Scientist: The target is an orphan protein from Gammaproteobacteria.
Target sequence: MNGENEDYFIAKYVAGACDTDDLVNYANDKLNNGVYSDELLDIIDAEPKCWDIVSPLFEKLIAQLPSFEDSIHLIIKHHLKLIAGEKLDPFIQFRLLLNDIDNFDLHENVTKYVGDNVGIEHLYGFYYARDELEVNDNYGVIEIGALMQEESKKWLLEH
Starting binder: SPEQVKRIKFNADVFALAIWAASTAAKLEADLENEELKKKLEEQLKEMRKILSEREEELSKLVKKLLKEAIKIAEEALEKAN

Predicted complex (target, then binder):
Amino acid sequence: MNGENEDYFIAKYVAGACDTDDLVNYANDKLNNGVYSDELLDIIDAEPKCWDIVSPLFEKLIAQLPSFEDSIHLIIKHHLKLIAGEKLDPFIQFRLLLNDIDNFDLHENVTKYVGDNVGIEHLYGFYYARDELEVNDNYGVIEIGALMQEESKKWLLEH
Amino acid sequence: SPEQVKRIKFNADVFALAIWAASTAAKLEADLENEELKKKLEEQLKEMRKILSEREEELSKLVKKLLKEAIKIAEEALEKAN
């Protein structure tokens, strides 16, 4: 796992987007790539494999956990790089972003906005605009997707 | 169609304004004597009200609901600050 993908995974952990299986798979992937430590083996050998046992072991592996705010930024950056790269469906990729950050009521209850201005409000607007497109409106899907890609590039330049 | 893209872009801009105003309101409620936040929220509220009064028919159902909630939140925060 390269450094950027490692940073993204650790950010997901801090944001609450990982489950126990994710942590065990991380440990297995490290061992399969020749990285050994007592802490990694403790994760693999944990019984039972549950969050309360595995998560503290995972935290021993990580020298310094990022803050929640930094973790949200890293998650956003990860997904917006993929949208800006134009190889993937921007709507699917933005939904994966929302799954990672638990979407604190932004689209259902404005009173619970997180309060850290992360700068993706226009992306939310473009994403939800797709629900208003007529069936088979290929022009609309392409144009909104292009707007999401342009906004992602802008965000990356500013952050 | 180019006109549909214009409407979508307008709705995204209004979505962003509503979120920024709700965030400003939350910050003001945590710092009620901050005159810069109060002034910014007053300007955001004026803009949101103008959009709702002049261009409501261009707003999607979701954005209209969000805009009305953001106006309410801004008004409540400003009442507490005054």
Every structure here is modelled, and "better" or "worse" comes from computed predictions about the interface, not from measured binding. The first change is Q4R, near the start of the binder's helix 1. How does it do?

Colleague: It is predicted to bind better than the starting design, so Q4R is carried forward. The start has no reliably placed pose, so there are no earlier contacts to compare. In the new model, R4 forms salt bridges with the target's D137 and E143. A positive side chain facing two negative ones probably helps.

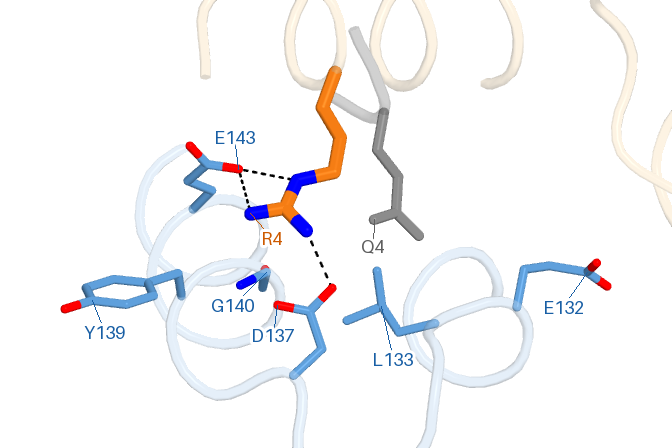
Close-up of Q4R, with the old side chain gray, the new one orange and the target's E132, L133, D137, Y139, G140 and E143 blue. Only one of the repeated predictions is pictured each time, with dashes for its possible hydrogen bonds; only those that persist from model to model count as bonds in the text.

Scientist: Next, A16N + S60R, one change in helix 1 and one in a loop.

Colleague: This design underperforms the current lead in silico by a wide margin, and the lead stays. In the lead, A16 rests against the target's E121 and H122, and S60 against E132. With both changes the model no longer places the binder confidently, so those contacts can't be relied on. Either change could be responsible.

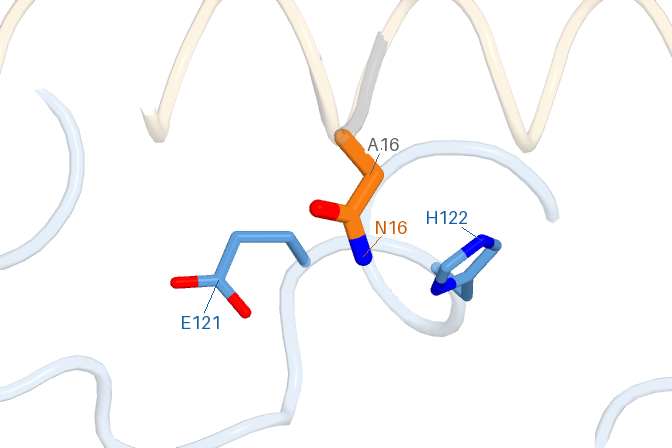
Close-up of A16N, laid onto the earlier design's pose, with the target's E121 and H122.

Scientist: What about A12L, also in helix 1?

Colleague: Predicted affinity is far lower, so A12 is kept. That small alanine sits against the target's G125 and F126, and with leucine the pose becomes unreliable. The larger side chain may simply be too big for this spot.

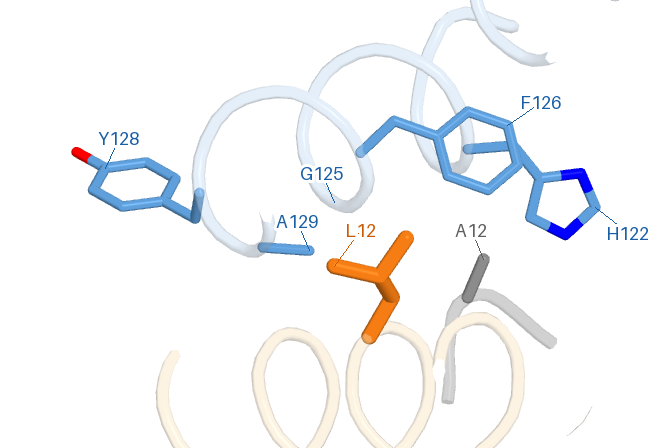
Close-up of A12L with the target's H122, G125, F126, Y128 and A129.

Scientist: Then S23N + M48A, in helices 1 and 2.

Colleague: The modelled interaction gets much stronger, and both changes join the current lead. S23 makes only slight contact with the target's T111 and V114, while N23 lightly meets Y113, G115 and D116. Position 48 has no lasting contact with the target before or after. The contacts don't account for so large a gain, and the two changes can't be separated.

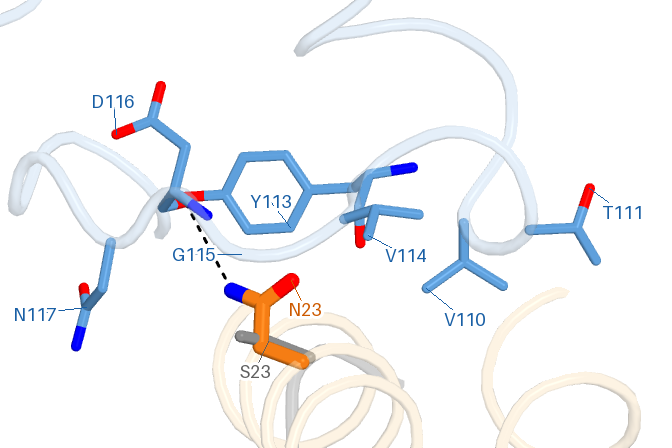
Close-up of S23N with the target's V110, T111, Y113, V114, G115, D116 and N117.

Scientist: E69F puts an aromatic ring in helix 3. Does it help?

Colleague: No, it is predicted to bind worse, and E69 stays. E69 only grazes the target's N109 and V110, and F69 holds no lasting contact at all. Elsewhere, the binder's I19 loses its contact with the target's Y113. That loss may matter, though the contacts don't show why the ring would cause it.

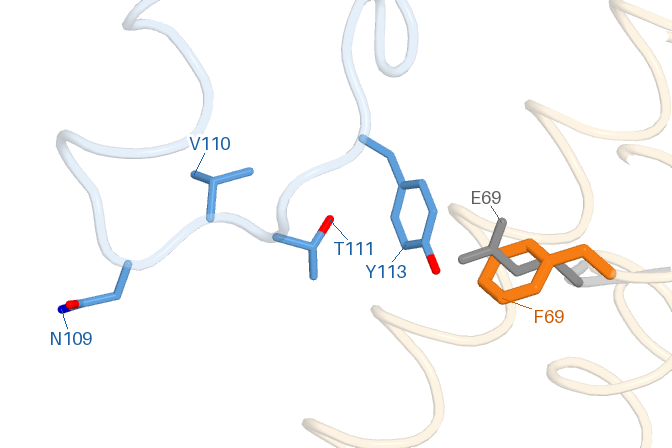
Close-up of E69F with the target's N109, V110, T111 and Y113.

Scientist: And F15Y, which adds only a hydroxyl in the middle of helix 1?

Colleague: It underperforms the current lead in silico, so F15 remains. Both rings lie against the target's Y124, G125 and Y128. Around them, though, A16 loses E121 and I19 loses Y113. Perhaps the extra polar group is less welcome beside those aromatic neighbours.

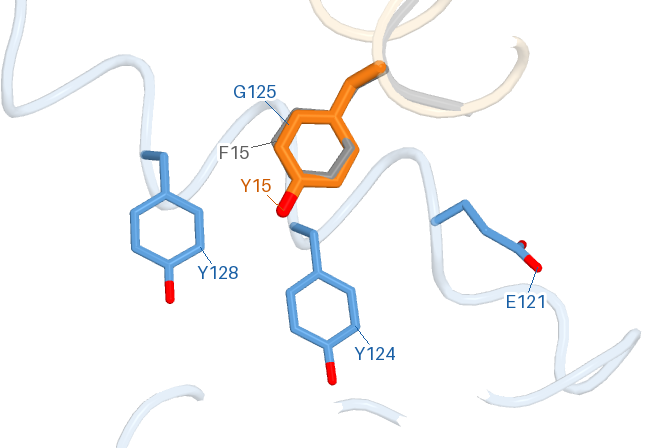
Close-up of F15Y with the target's E121, Y124, G125 and Y128.

Scientist: Now I8V + W20F, both in helix 1, each a trim to a smaller side chain.

Colleague: Predicted affinity falls a long way, and neither change is kept. I8 contacts the target's F126, I144 and L147. W20 covers E121 and H122 and also hydrogen-bonds to E121, which phenylalanine's side chain cannot do. The variant has no dependable pose, and the pair doesn't reveal which change costs more.

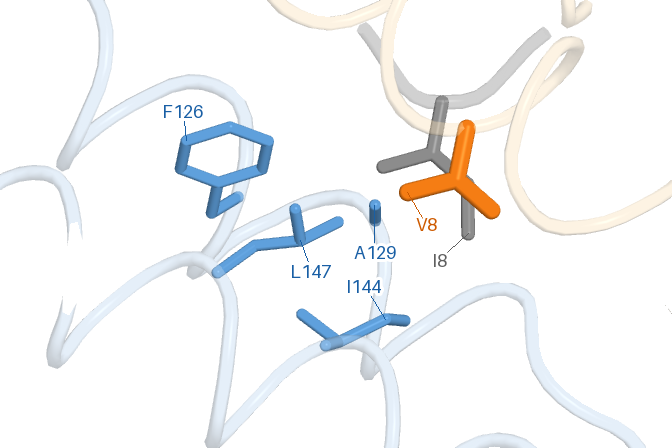
Close-up of I8V with the target's F126, A129, I144 and L147.

Scientist: I8R alone swaps that greasy side chain for a charged one. What happens?

Colleague: The modelled interaction gets weaker, and I8 stays. R8 gains a salt bridge with the target's E143 and still touches I144 and L147, but F126 is lost. Nearby, K9 gains a salt bridge with E150, V5 loses L147, and A12 trades G125 for H122. The new charge pairs evidently don't make up the difference, probably because arginine suits a greasy patch poorly.

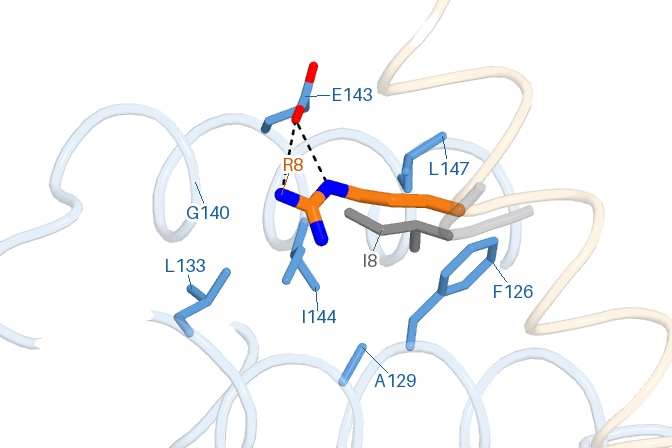
Close-up of I8R with the target's F126, A129, L133, G140, E143, I144 and L147.

Scientist: Does I8R + A18S change the picture?

Colleague: It is still predicted to bind worse than the current lead, which is unchanged. R8 makes the same contacts as in the single change, and K9 again pairs with the target's E150. S18 gives up A18's faint touch on V110, while K61's backbone gains a hydrogen bond to E132. As before, the charge at position 8 is the likelier problem; the effect of A18S alone is unknown.

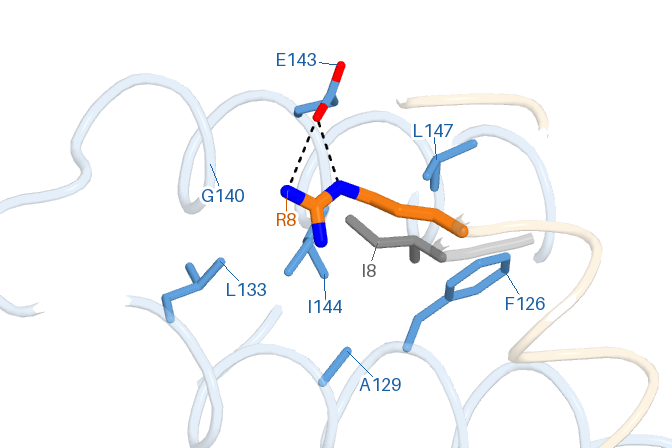
Close-up of I8R, from the design that also carries A18S, with the target's F126, A129, L133, G140, E143, I144 and L147.

Scientist: A12F + A16E changes two of the helix 1 alanines together. How does it fare?

Colleague: Far worse, by prediction, so both alanines stay. A12 fits against the target's G125 and F126, and A16 against E121 and H122. The variant's pose can't be trusted. Bulk at 12 and a negative charge near E121 at 16 are both plausible causes, but this design can't tell them apart.

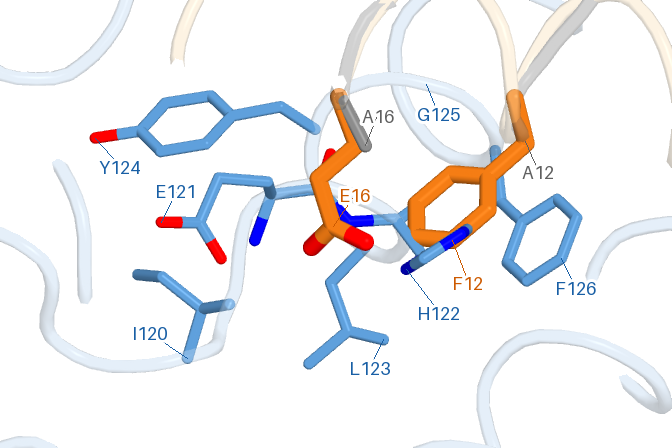
Close-up of A12F and A16E, laid onto the earlier design's pose, with the target's I120, E121, H122, L123, Y124, G125 and F126.

Scientist: Next is W20R + L62K, in helices 1 and 3.

Colleague: This one underperforms in silico, and the current lead holds. R20 replaces tryptophan's hydrogen bond to the target's E121 with a salt bridge and reaches D116, but loses H122. K62 still touches Y128, as L62 does, and N23 gains a hydrogen bond to D116. The lost aromatic surface at position 20 may outweigh the added charge, though L62K could contribute.

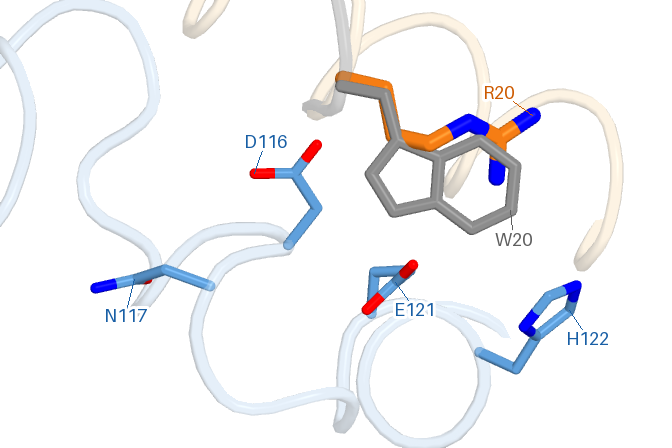
Close-up of W20R with the target's D116, N117, E121 and H122.

Scientist: W20H + N23R keeps a ring at 20 and adds a positive charge one turn or so further along.

Colleague: Predicted affinity is much lower, and neither change is adopted. H20 keeps the hydrogen bond to the target's E121 but loses contact with H122. R23 makes more contacts than N23 did: Y113, D116 and N117, plus a side-chain hydrogen bond to the backbone of G115. More contacts at 23 don't rescue the design; histidine's smaller ring may be part of the reason.

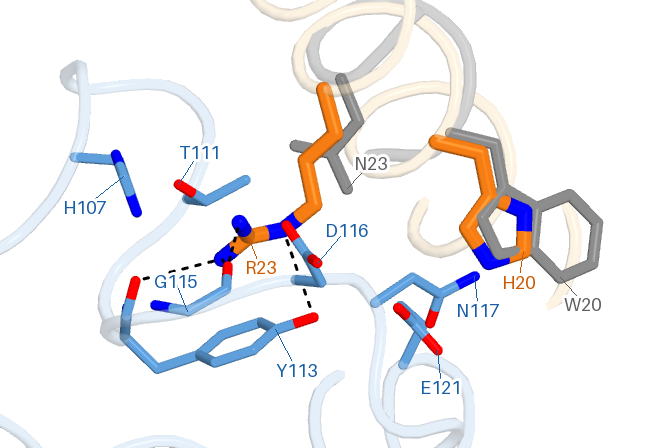
Close-up of W20H and N23R with the target's H107, T111, Y113, G115, D116, N117 and E121.

Scientist: F15W + L62W brings in two large aromatics. Better or worse?

Colleague: Much worse in the predictions, so F15 and L62 stay. W15 meets the same target residues as F15: Y124, G125 and Y128. W62 loses Y128 and only brushes E132. Elsewhere V5 loses L147 and A16 loses E121. The bulk of the tryptophans may disturb the fit, but the blame can't be divided.

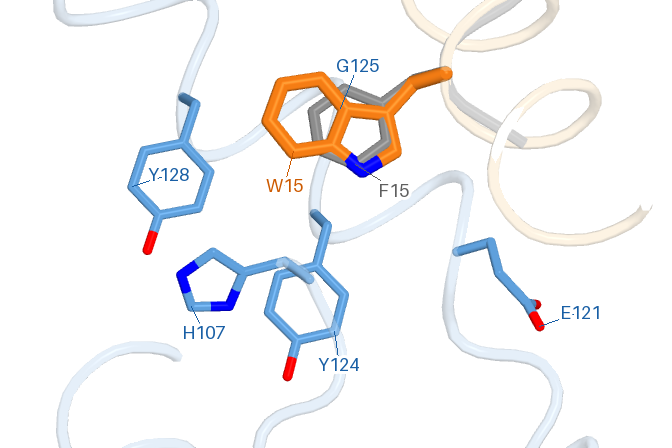
Close-up of F15W with the target's H107, E121, Y124, G125 and Y128.

Scientist: F15Y comes back, this time as F15Y + A16E.

Colleague: The modelled interaction becomes far weaker, and the lead stands. F15Y alone gave a smaller drop and kept its contacts; with A16E added, the pose is no longer reliable. That points to A16E as harmful here, plausibly because glutamate brings a negative charge close to the target's E121.

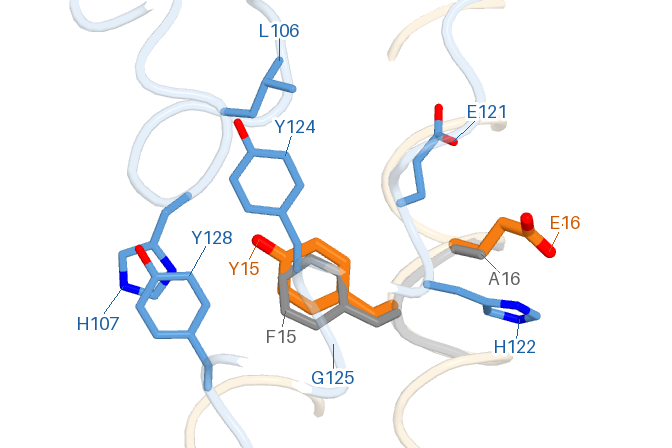
Close-up of F15Y and A16E with the target's L106, H107, E121, H122, Y124, G125 and Y128.

Scientist: And A22K + N23S, further along helix 1?

Colleague: Predicted affinity is about the same, so the lead is left as it was. K22 rests against the target's V110 just as A22 does. S23 lightly touches V110 and D116, where N23 grazes Y113, G115 and D116. I19 loses Y113, without a clear cost overall.

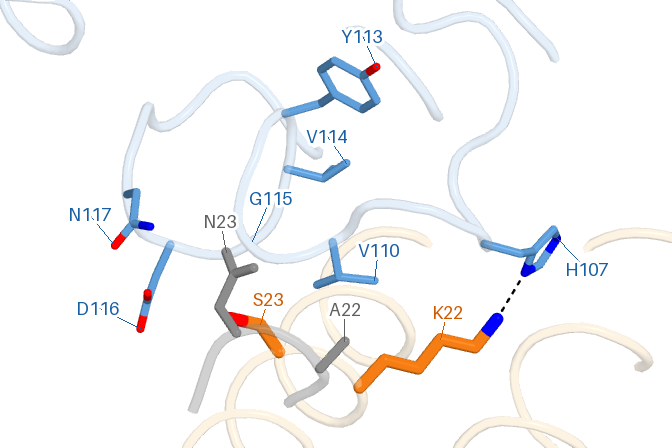
Close-up of A22K and N23S with the target's H107, V110, Y113, V114, G115, D116 and N117.

Scientist: I8L + N34S is next, with position 34 in a loop.

Colleague: It outperforms the current lead in silico, and both changes are carried forward. L8 keeps the target's I144 and L147 but loses F126; position 34 has no lasting contact either way. K40 gains a salt bridge with D116, and K61's backbone a hydrogen bond to E132. V5 loses L147, and A12 moves from G125 to H122. The new polar contacts may help, but neither change can be credited alone.

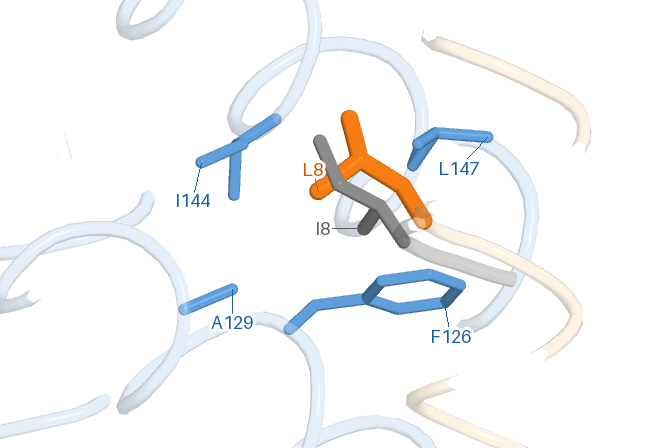
Close-up of I8L with the target's F126, A129, I144 and L147.

Scientist: Last, A22M, tested against that updated lead.

Colleague: The prediction is essentially level, so A22 stays. M22 just reaches the target's V110, and N23 now contacts D116, but K40 loses its salt bridge with D116. These gains and losses may roughly cancel.

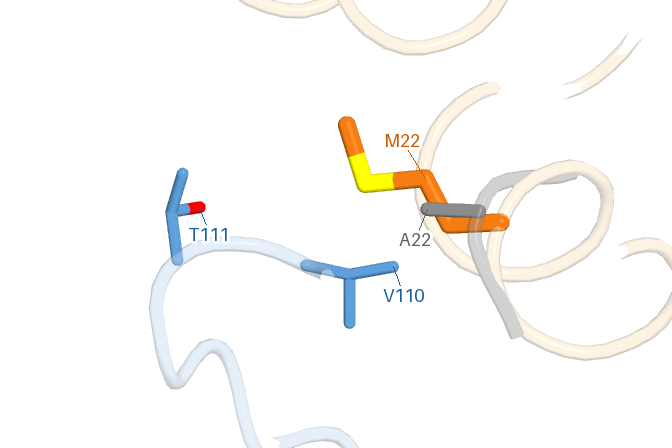
Close-up of A22M with the target's V110 and T111.

Scientist: So which design finishes in front?

Colleague: The one carrying Q4R, I8L, S23N, N34S and M48A, which is predicted to bind far better than the start and has a confidently modelled interface.
Final binder: SPERVKRLKFNADVFALAIWAANTAAKLEADLESEELKKKLEEQLKEARKILSEREEELSKLVKKLLKEAIKIAEEALEKAN

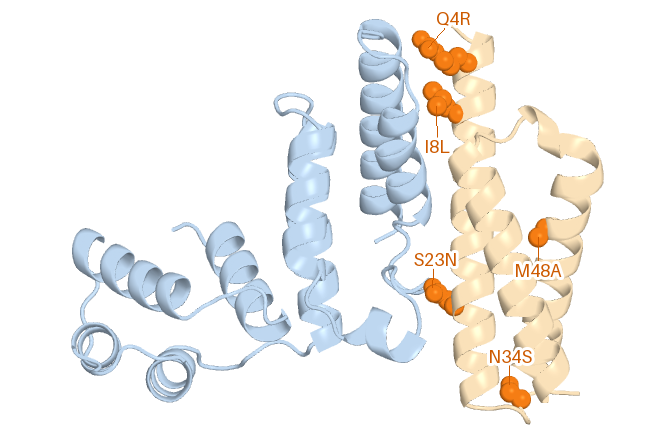
The whole final complex, target pale blue and binder pale orange, with the side chains that differ from the start as orange spheres.

Scientist: What does this target want from a binder?

Colleague: The predictions favor a helix 1 that carries most of the interface, with a different demand at each position. Position 4 favors a positive side chain facing the target's D137 and E143. Position 8 favors a greasy one against I144 and L147: leucine is in the best design, while arginine scores worse even with a salt bridge. Positions 12 and 16 favor alanine, against H122 and F126 and against E121 and H122. Avoid bulk at 12, and probably a negative charge at 16.

Position 15 favors phenylalanine, against Y113, Y124, G125 and Y128; tyrosine is worse, and tryptophan was tried only alongside L62W. Position 20 favors tryptophan, which covers D116, E121 and H122 and hydrogen-bonds to E121. Every replacement there did worse, though always with a second change.

Positions 22 and 23 look more tolerant. Around the edge, K27 and K40 form salt bridges with D116, while S60 and the backbone of K61 and L62 hydrogen-bond to E132. Those are sensible features to keep, though K27 and K40 were never changed themselves. The broad lesson is to match charge to the acidic rim, keep the greasy and aromatic contacts in helix 1, and not assume that an added contact means a better predicted binder.